The target is a bacterial MmcQ-like protein, possibly just one domain of it. Its binding site spans strands and loops, mixing aromatic side chains with charged and polar ones.

Target sequence: MDFQQLRRYCLAKPGAIEDFPFGDDTHVIKVGGKMFALLTEKEQIPHISLKGEPEFSELLRAQYDAVKPGYHLNKRHWNTAEMDGSLPEEEVKGWIDLSYQLVVKGLKKAVRDELLM

The starting design, a 70-residue minibinder: QDEKFYRRFPNFLAIAEDGDVEEEFIEKAFKNFMRKVASELSPEDARELAGVADEEFREFLKKVKEKRAQ

Computed backbone of the complex, before any changes:
């Protein structure tokens, strides 16, 4: 997946909003005011940071060289995946889905209810 | 009133108080928000804001670190 494909996949999630709190080169995708994906591009290589359960995030880092602890993010929950061509596209989509679901689960009920509208 | 910075930047506060965001990204978010605010000011007002905001940010960051240590 290229940068725009990743970005569009993230933004297709219900209630997803793009923001740039760290500067224009870092695309932060939020739901209910909370981040679930961060996207950057360096020398045409996309990097996506995603939240996960700590045990799952650790397994991914052990399985894939292109997956590292989250860049400037909580290292237990967040990984940064370098999209260098070594990562299975359908698995990356699954990781995005899991990050979104985890963040939504942590939202206040009122915020989750607004997403259903 | 006593914490002008906190009340003016609700999006920054959400980032800074998110337990998942490390200090380096908190600093980057602060600089980015200050750049946006300063762009709406005269050069003189922007310089004055930068001096005050940097001191207040250092105090704020210290409080965030203390809260995270609890």
């Amino acid at each position: 997946m290229d940068f725009q494909q990743l970005r569009r996949y993230c933004l297709a999630k219900p209630g997803a909003i793009e923001d740039f709190p760290f500067g224009d080169d870092t695309h932060v995708i939020k739901v209910g005011g909370k981040m679930f994906a961060l996207l950057t591009e360096k020398e045409q290589i996309p990097h996506i940071s995603l939240k996960g359960e700590p045990e799952f995030s650790e397994l991914l880092r052990a399985q894939y060289d292109a997956v590292k602890p989250g860049y400037h993010l909580n290292k237990r929950h967040w990984n940064t995946a370098e999209m260098d061509g070594s990562l299975p596209e359908e698995e990356v989509k699954g990781w995005i889905d899991l990050s979104y679901q985890l963040v939504v689960k942590g939202l206040k009920k009122a915020v989750r209810d607004e997403l259903l509208m | 009133q006593d914490e002008k910075f906190y009340r003016r930047f609700p999006n920054f506060l959400a980032i800074a108080e998110d337990g998942d965001v490390e200090e380096e990204f908190i600093e980057k978010a602060f600089k980015n928000f200050m750049r946006k605010v300063a762009s709406e000011l005269s050069p003189e007002d922007a310089r004055e804001l930068a001096g005050v905001a940097d001191e207040e940010f250092r105090e704020f960051l210290k409080k965030v670190k203390e809260k995270r240590a609890q």

The binder has three helices and meets the target with the first two and the loop between them. On helix 1, I15 rests against the target's P21, F22 and M35. In the loop, D20 and E22 form backbone hydrogen bonds with the target's N74 and H72, respectively. On helix 2, F25 sits in a patch that includes the target's F22 and H72.

All structures here are computed, as is every verdict on whether binding rises, falls or holds; nothing is measured. Each round mutates the current lead, the best binder so far.

## Round 1: Helix 1 and the loop

What does F12L + D20G + E22S do to the starting design? It ranks lower and is dropped. Binder F12 has no stable target contact, but glycine removes the D20 side chain that reaches target K51 and W78, and serine removes the E22 charge that pairs with target K75. Those losses may matter, though the variant cannot be placed reliably enough to tell.

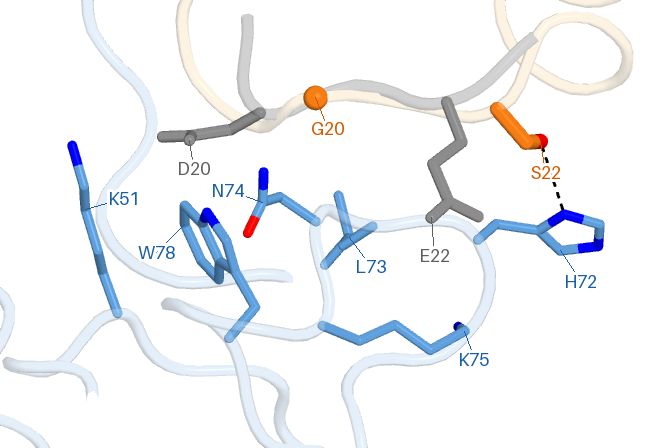
D20G and E22S near target K51, H72, N74, K75 and W78, with old side chains in gray, new ones in orange and target residues in blue. In every panel, a dashed line is a polar contact in that particular model; some don't hold up in repeat predictions, and the text doesn't count them.

## Round 2: The loop and helix 2

How does V21Q + E22L + K28S fare? It is far inferior by the score. In the current lead, V21 touches target M35, E22 pairs with target K75, and K28 lies against target F22. The mutations alter all of these side chains, and without a trustworthy model of the new complex, none can be singled out.

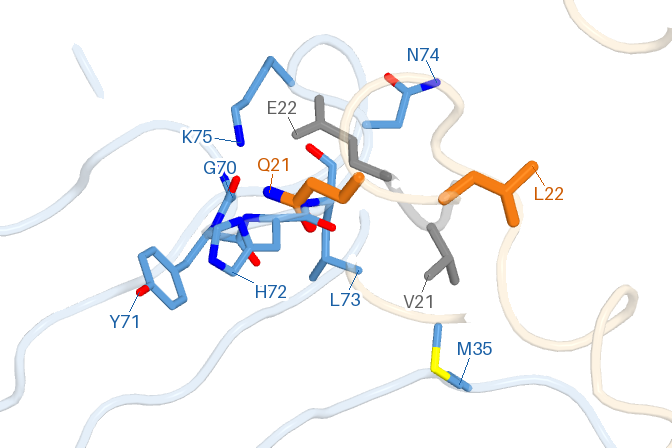
E22L and V21Q, overlaid on the earlier pose, beside target M35, H72, L73 and K75.

## Round 3: Glutamate, threonine and glycine

What about P10E + I15T + D20G? The set is predicted to improve binding and becomes the current lead. On helix 1, T15 keeps isoleucine's contacts with target P21 and F22, gives up target M35, and hydrogen-bonds to target K30. Threonine's methyl and hydroxyl plausibly suit this border between nonpolar and charged surface. Binder G20 loses its side-chain contacts but retains the backbone bond to target N74, while position 10 stays out of contact.

The binder also shifts. Its N11 gains hydrogen bonds to target D19 and K30, and its F12 meets target F22, while some packing on target L38, H72 and L73 is lost. The credit belongs to the whole set.

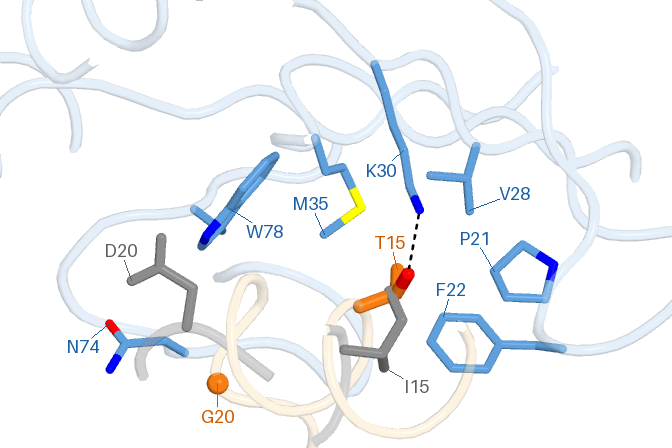
I15T and D20G with target P21, F22, K30, M35, N74 and W78.

## Round 4: The first residue and helix 2

Does Q1S + N32K change the ranking? Yes, it ranks higher, and both mutations are kept. In the current lead, N32 no longer has a lasting target contact, whereas the longer, positive lysine forms a salt bridge with target D25. That is the likelier cause, since binder position 1 makes no stable contact either way.

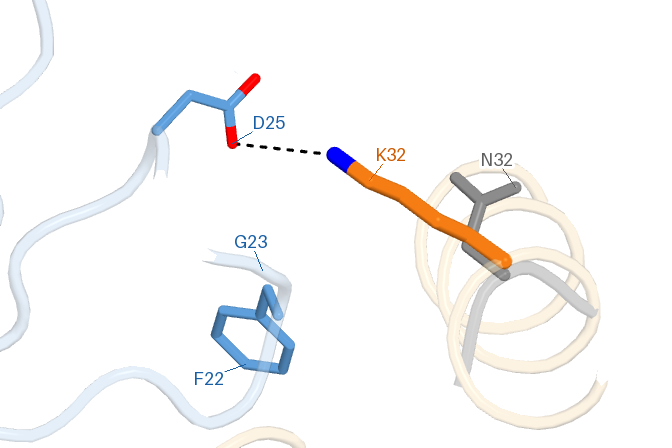
N32K beside target F22, G23 and D25.

## Round 5: The loop and helix 3

Where does V21A + E55P + K62R land? It is superior by the score and takes over as the current lead. Binder V21 only grazes target F22, H72 and L73, and alanine still brushes the latter two. Positions 55 and 62 on helix 3 do not engage the target, and binder E22 loses a hydrogen bond to target H72. The contacts do not explain this gain.

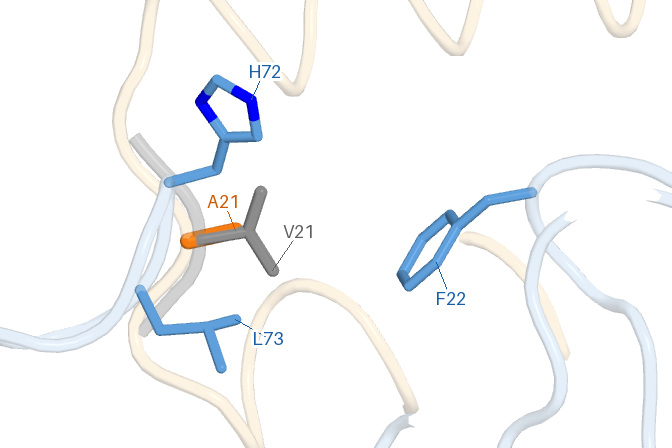
V21A near target F22, H72 and L73.

## Round 6: Along helix 1

What happens with N11T + F12L + A16G? The combination is predicted to impair binding severely. In the current lead, N11 hydrogen-bonds to target D19 and K30, while F12 and A16 lie against target F22. Threonine may not reach asparagine's partners, and glycine may loosen the helix, but the variant has no dependable pose to check these ideas against.

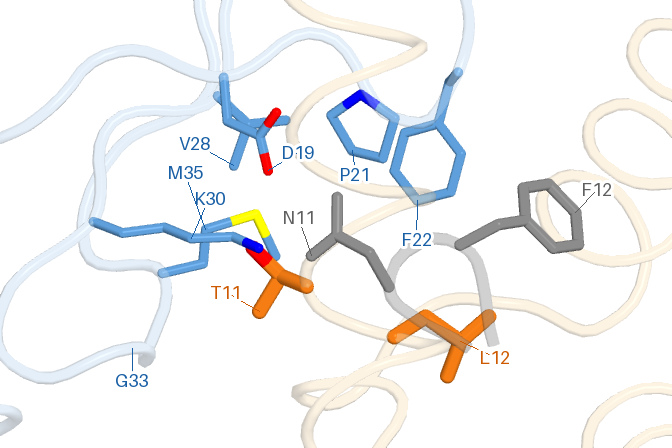
N11T and F12L, superimposed on the earlier pose, with target D19, P21, F22 and K30.

## Round 7: Two acidic positions

How does D18N + E22D compare? It ranks lower. Binder N18 preserves aspartate's hydrogen bond to the backbone of target M35 and adds contact with target K34. In the loop, D22 still holds target H72 but loses the salt bridge to target K75. Aspartate is one carbon shorter than glutamate, which suggests that reach matters here as well as charge.

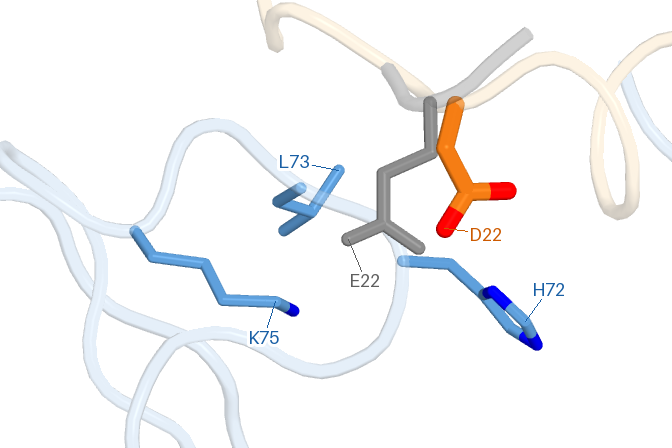
E22D with target H72, L73 and K75.

## Round 8: Along helix 2

What comes of F25M + K32R? The pair ranks far lower, despite some added contacts. Binder K32 only skims the target in this comparison, while R32 pairs with target D25 and bonds to the backbone of target F22. Binder E22 also regains a hydrogen bond to target H72. Binder M25 touches target F22 and H72, as phenylalanine does. A flexible chain may fit those rings less well than a flat aromatic one, but the contacts alone do not account for the drop.

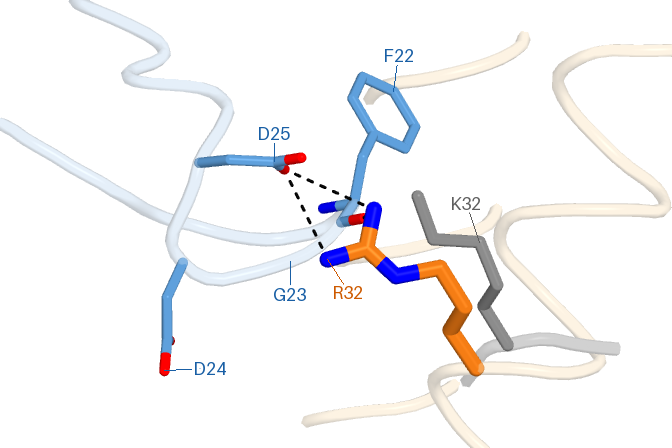
K32R alongside target F22, G23, D24 and D25.

## Round 9: Lysine and serine

Does D2K + A29S make a difference? It is predicted to improve binding, and both mutations carry forward. On helix 2, A29 scarcely reaches target F22, while the slightly larger serine settles against it. A closer fit may help, although the charge reversal at binder position 2 could contribute without any steady contact.

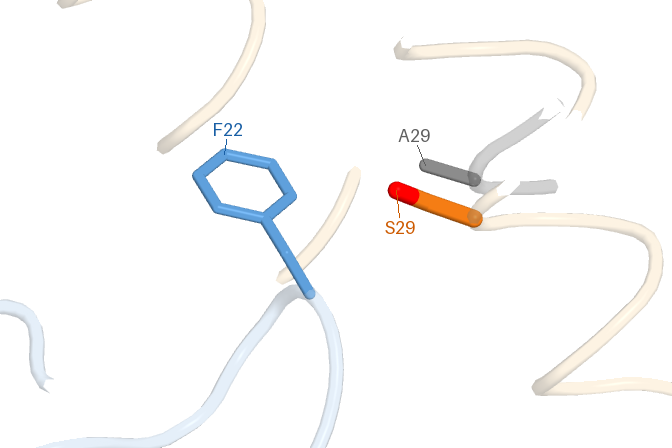
A29S next to target F22.

## Round 10: Across the interface

How does D18S + E22M + F25L turn out? By the score it is far inferior. Binder S18 loses the hydrogen bond to the backbone of target M35 and only brushes target K34. Binder M22 keeps the backbone bond to target H72 but has no charge to offer target K75. Binder L25 still meets target F22 and H72, without an aromatic ring. Any of these could contribute.

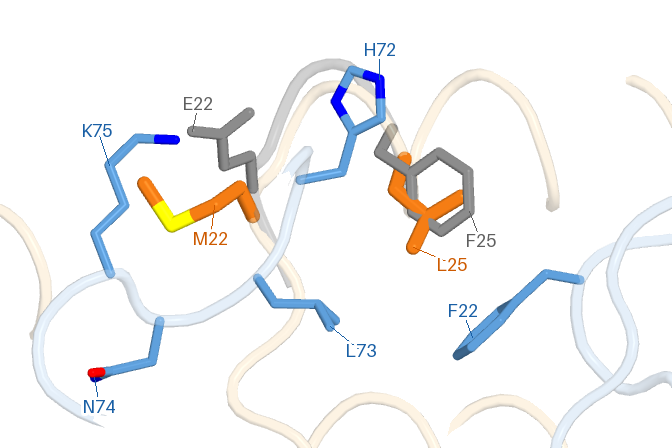
E22M and F25L with target F22, H72, L73 and K75.

## Round 11: Serine and aspartate

What is the effect of F25S + K36D? It is predicted to impair binding sharply. Binder S25 hydrogen-bonds to target H72 but leaves target F22, and binder E22 loses its backbone bond and packing with target H72. The phenylalanine may therefore help seat the neighboring loop. Farther along helix 2, K36D replaces a lysine that lightly touches target D24 with a like-charged acid, another possible cost.

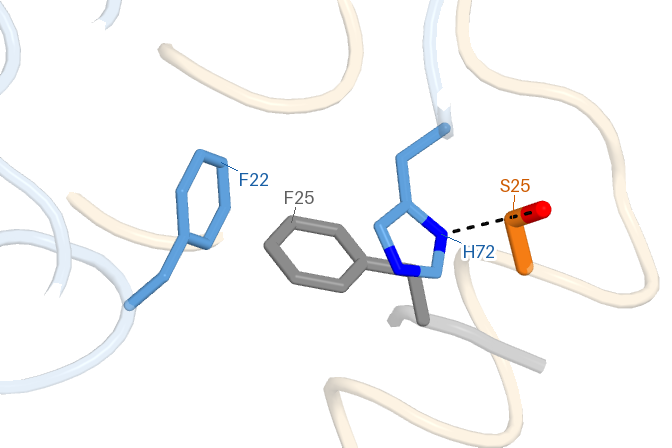
F25S beside target F22 and H72.

## Round 12: Along helix 3

Does L49V + R58K move the design? It ranks about the same, so the current lead stays. Both mutations preserve the side chain's general character, and neither position has a stable target contact before or after.

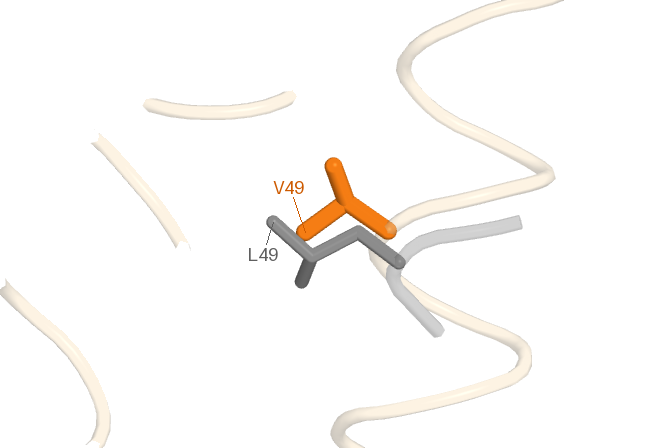
L49V, with no target residue close enough to draw.

## Round 13: Two nonpolar positions

Where does F12L + A53V rank? Higher, making it the current lead. Binder F12 lies against target F22, whereas leucine only grazes target P21 and F22. Position 53 on helix 3 stays off the interface, so the contacts offer no clear reason for the gain. F12L also appears in the lower-ranked sets of rounds 1 and 6, a reminder that a group's result is no verdict on each member.

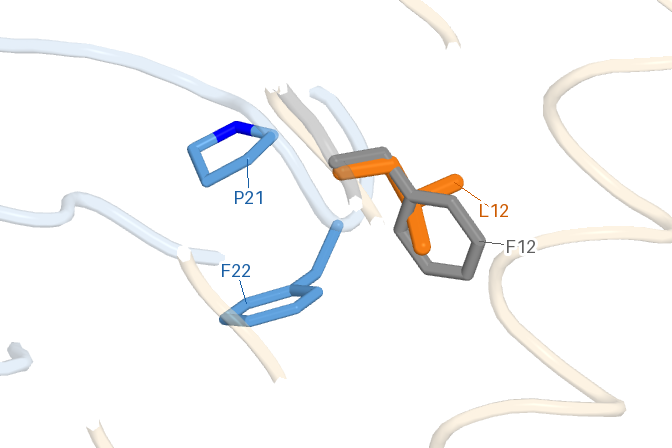
F12L near target P21 and F22.

## Round 14: Helices 1 and 2

What follows from K4L + E27R + M34L? The variant ranks far lower. None of these binder positions steadily touches the target in the current lead, yet the new complex cannot be modelled with confidence. An effect on the binder's own fold or charge balance is possible, but direct contacts give no explanation.

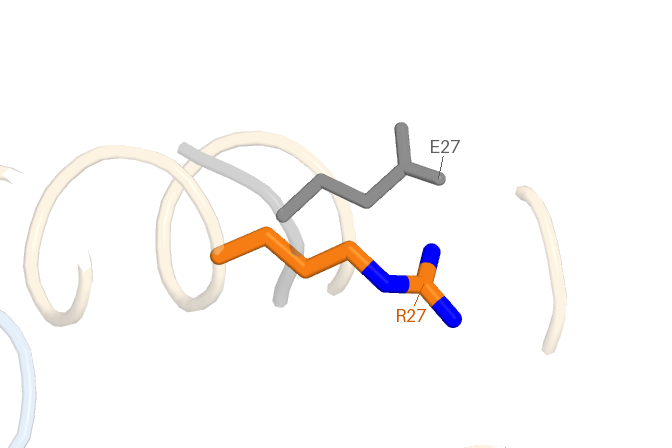
E27R, overlaid on the earlier pose, with no target residue near enough to show.

## Round 15: One mutation per helix

And K4L + E23I + L49V? Predicted binding is essentially unchanged, and the set is not adopted. None of the positions engages the target with either side chain. K4L is tolerated here, which points toward E27R, M34L or the combination as the trouble in round 14.

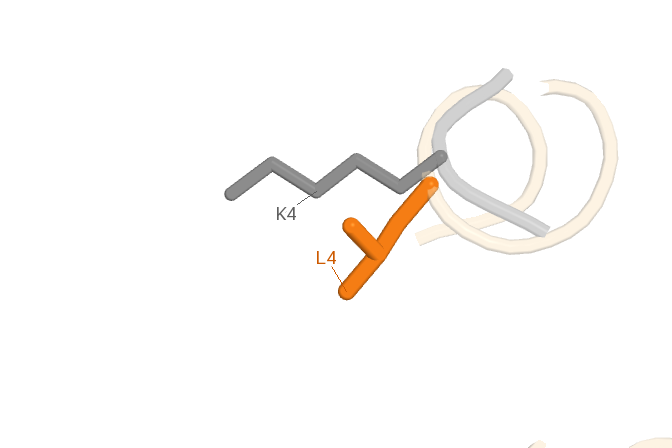
K4L, with no target residue within drawing range.

## Round 16: Serine and tyrosine

How does T15S + E22Y perform? It is far inferior by the score. The binder shifts, and its S15 keeps the hydrogen bond to target K30 but no longer packs against that residue, perhaps for want of threonine's methyl. Binder Y22 lies against target H72, L73 and K75 without glutamate's backbone bond or salt bridge. The aromatic contact apparently cannot make up for these losses.

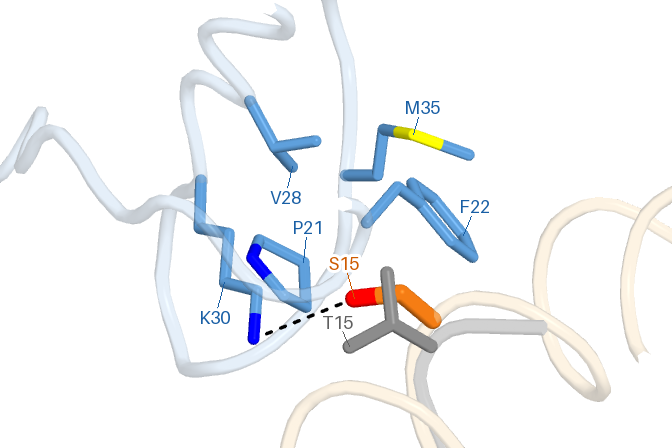
T15S among target P21, F22, V28, K30 and M35.

## Round 17: Two arginines

What does S39R + G51R bring? It is about level by the score, and the current lead stands. These positions on helices 2 and 3 find no lasting partner on the target, even with arginine's long reach.

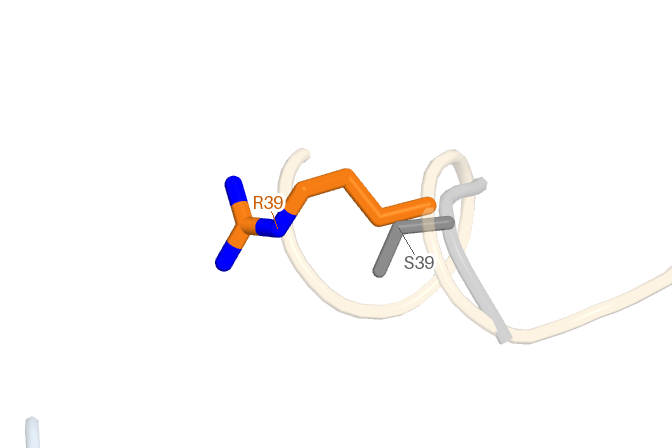
S39R, with no target residue close enough to appear.

## The final design

The best design is the one from round 13, which ranks far higher than the start and has a confidently predicted interface. It carries Q1S + D2K + P10E + F12L + I15T + D20G + V21A + A29S + N32K + A53V + E55P + K62R.

Final sequence: SKEKFYRRFENLLATAEDGGAEEEFIEKSFKKFMRKVASELSPEDARELAGVVDPEFREFLRKVKEKRAQ

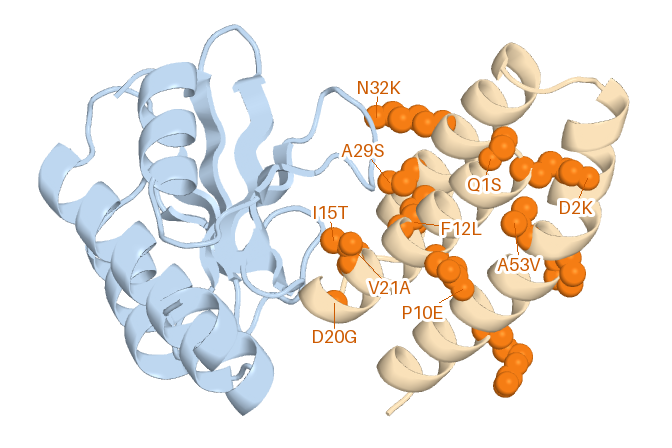
The final complex, with the target in pale blue, the binder in pale orange and side chains that differ from the start as orange spheres.

## What this target wants

The predictions favor close packing around the target's F22, bordered by well-placed polar groups. Binder T15, A16, F25 and S29 surround that ring, with the aromatic F25 also meeting target H72. On helix 1, the favored side chains are compact hydrogen-bonders: N11 for target D19 and K30, T15 for target K30, and D18 for the backbone of target M35.

Binder G19 and G20 hold target N74 through backbone alone. Binder position 22 favors glutamate, whose backbone bonds to target H72 while its long acidic side chain reaches target K75. On helix 2, K32 and K36 supply positive partners for target D25 and D24.

The predictions argue most consistently against replacing binder E22 or F25, since every variant that does so ranks lower. They also counsel caution with changes to binder N11, T15, A16, D18, K32 and K36, and with E27R + M34L away from the interface. Because mutations always come in groups here, each of these preferences remains an inference.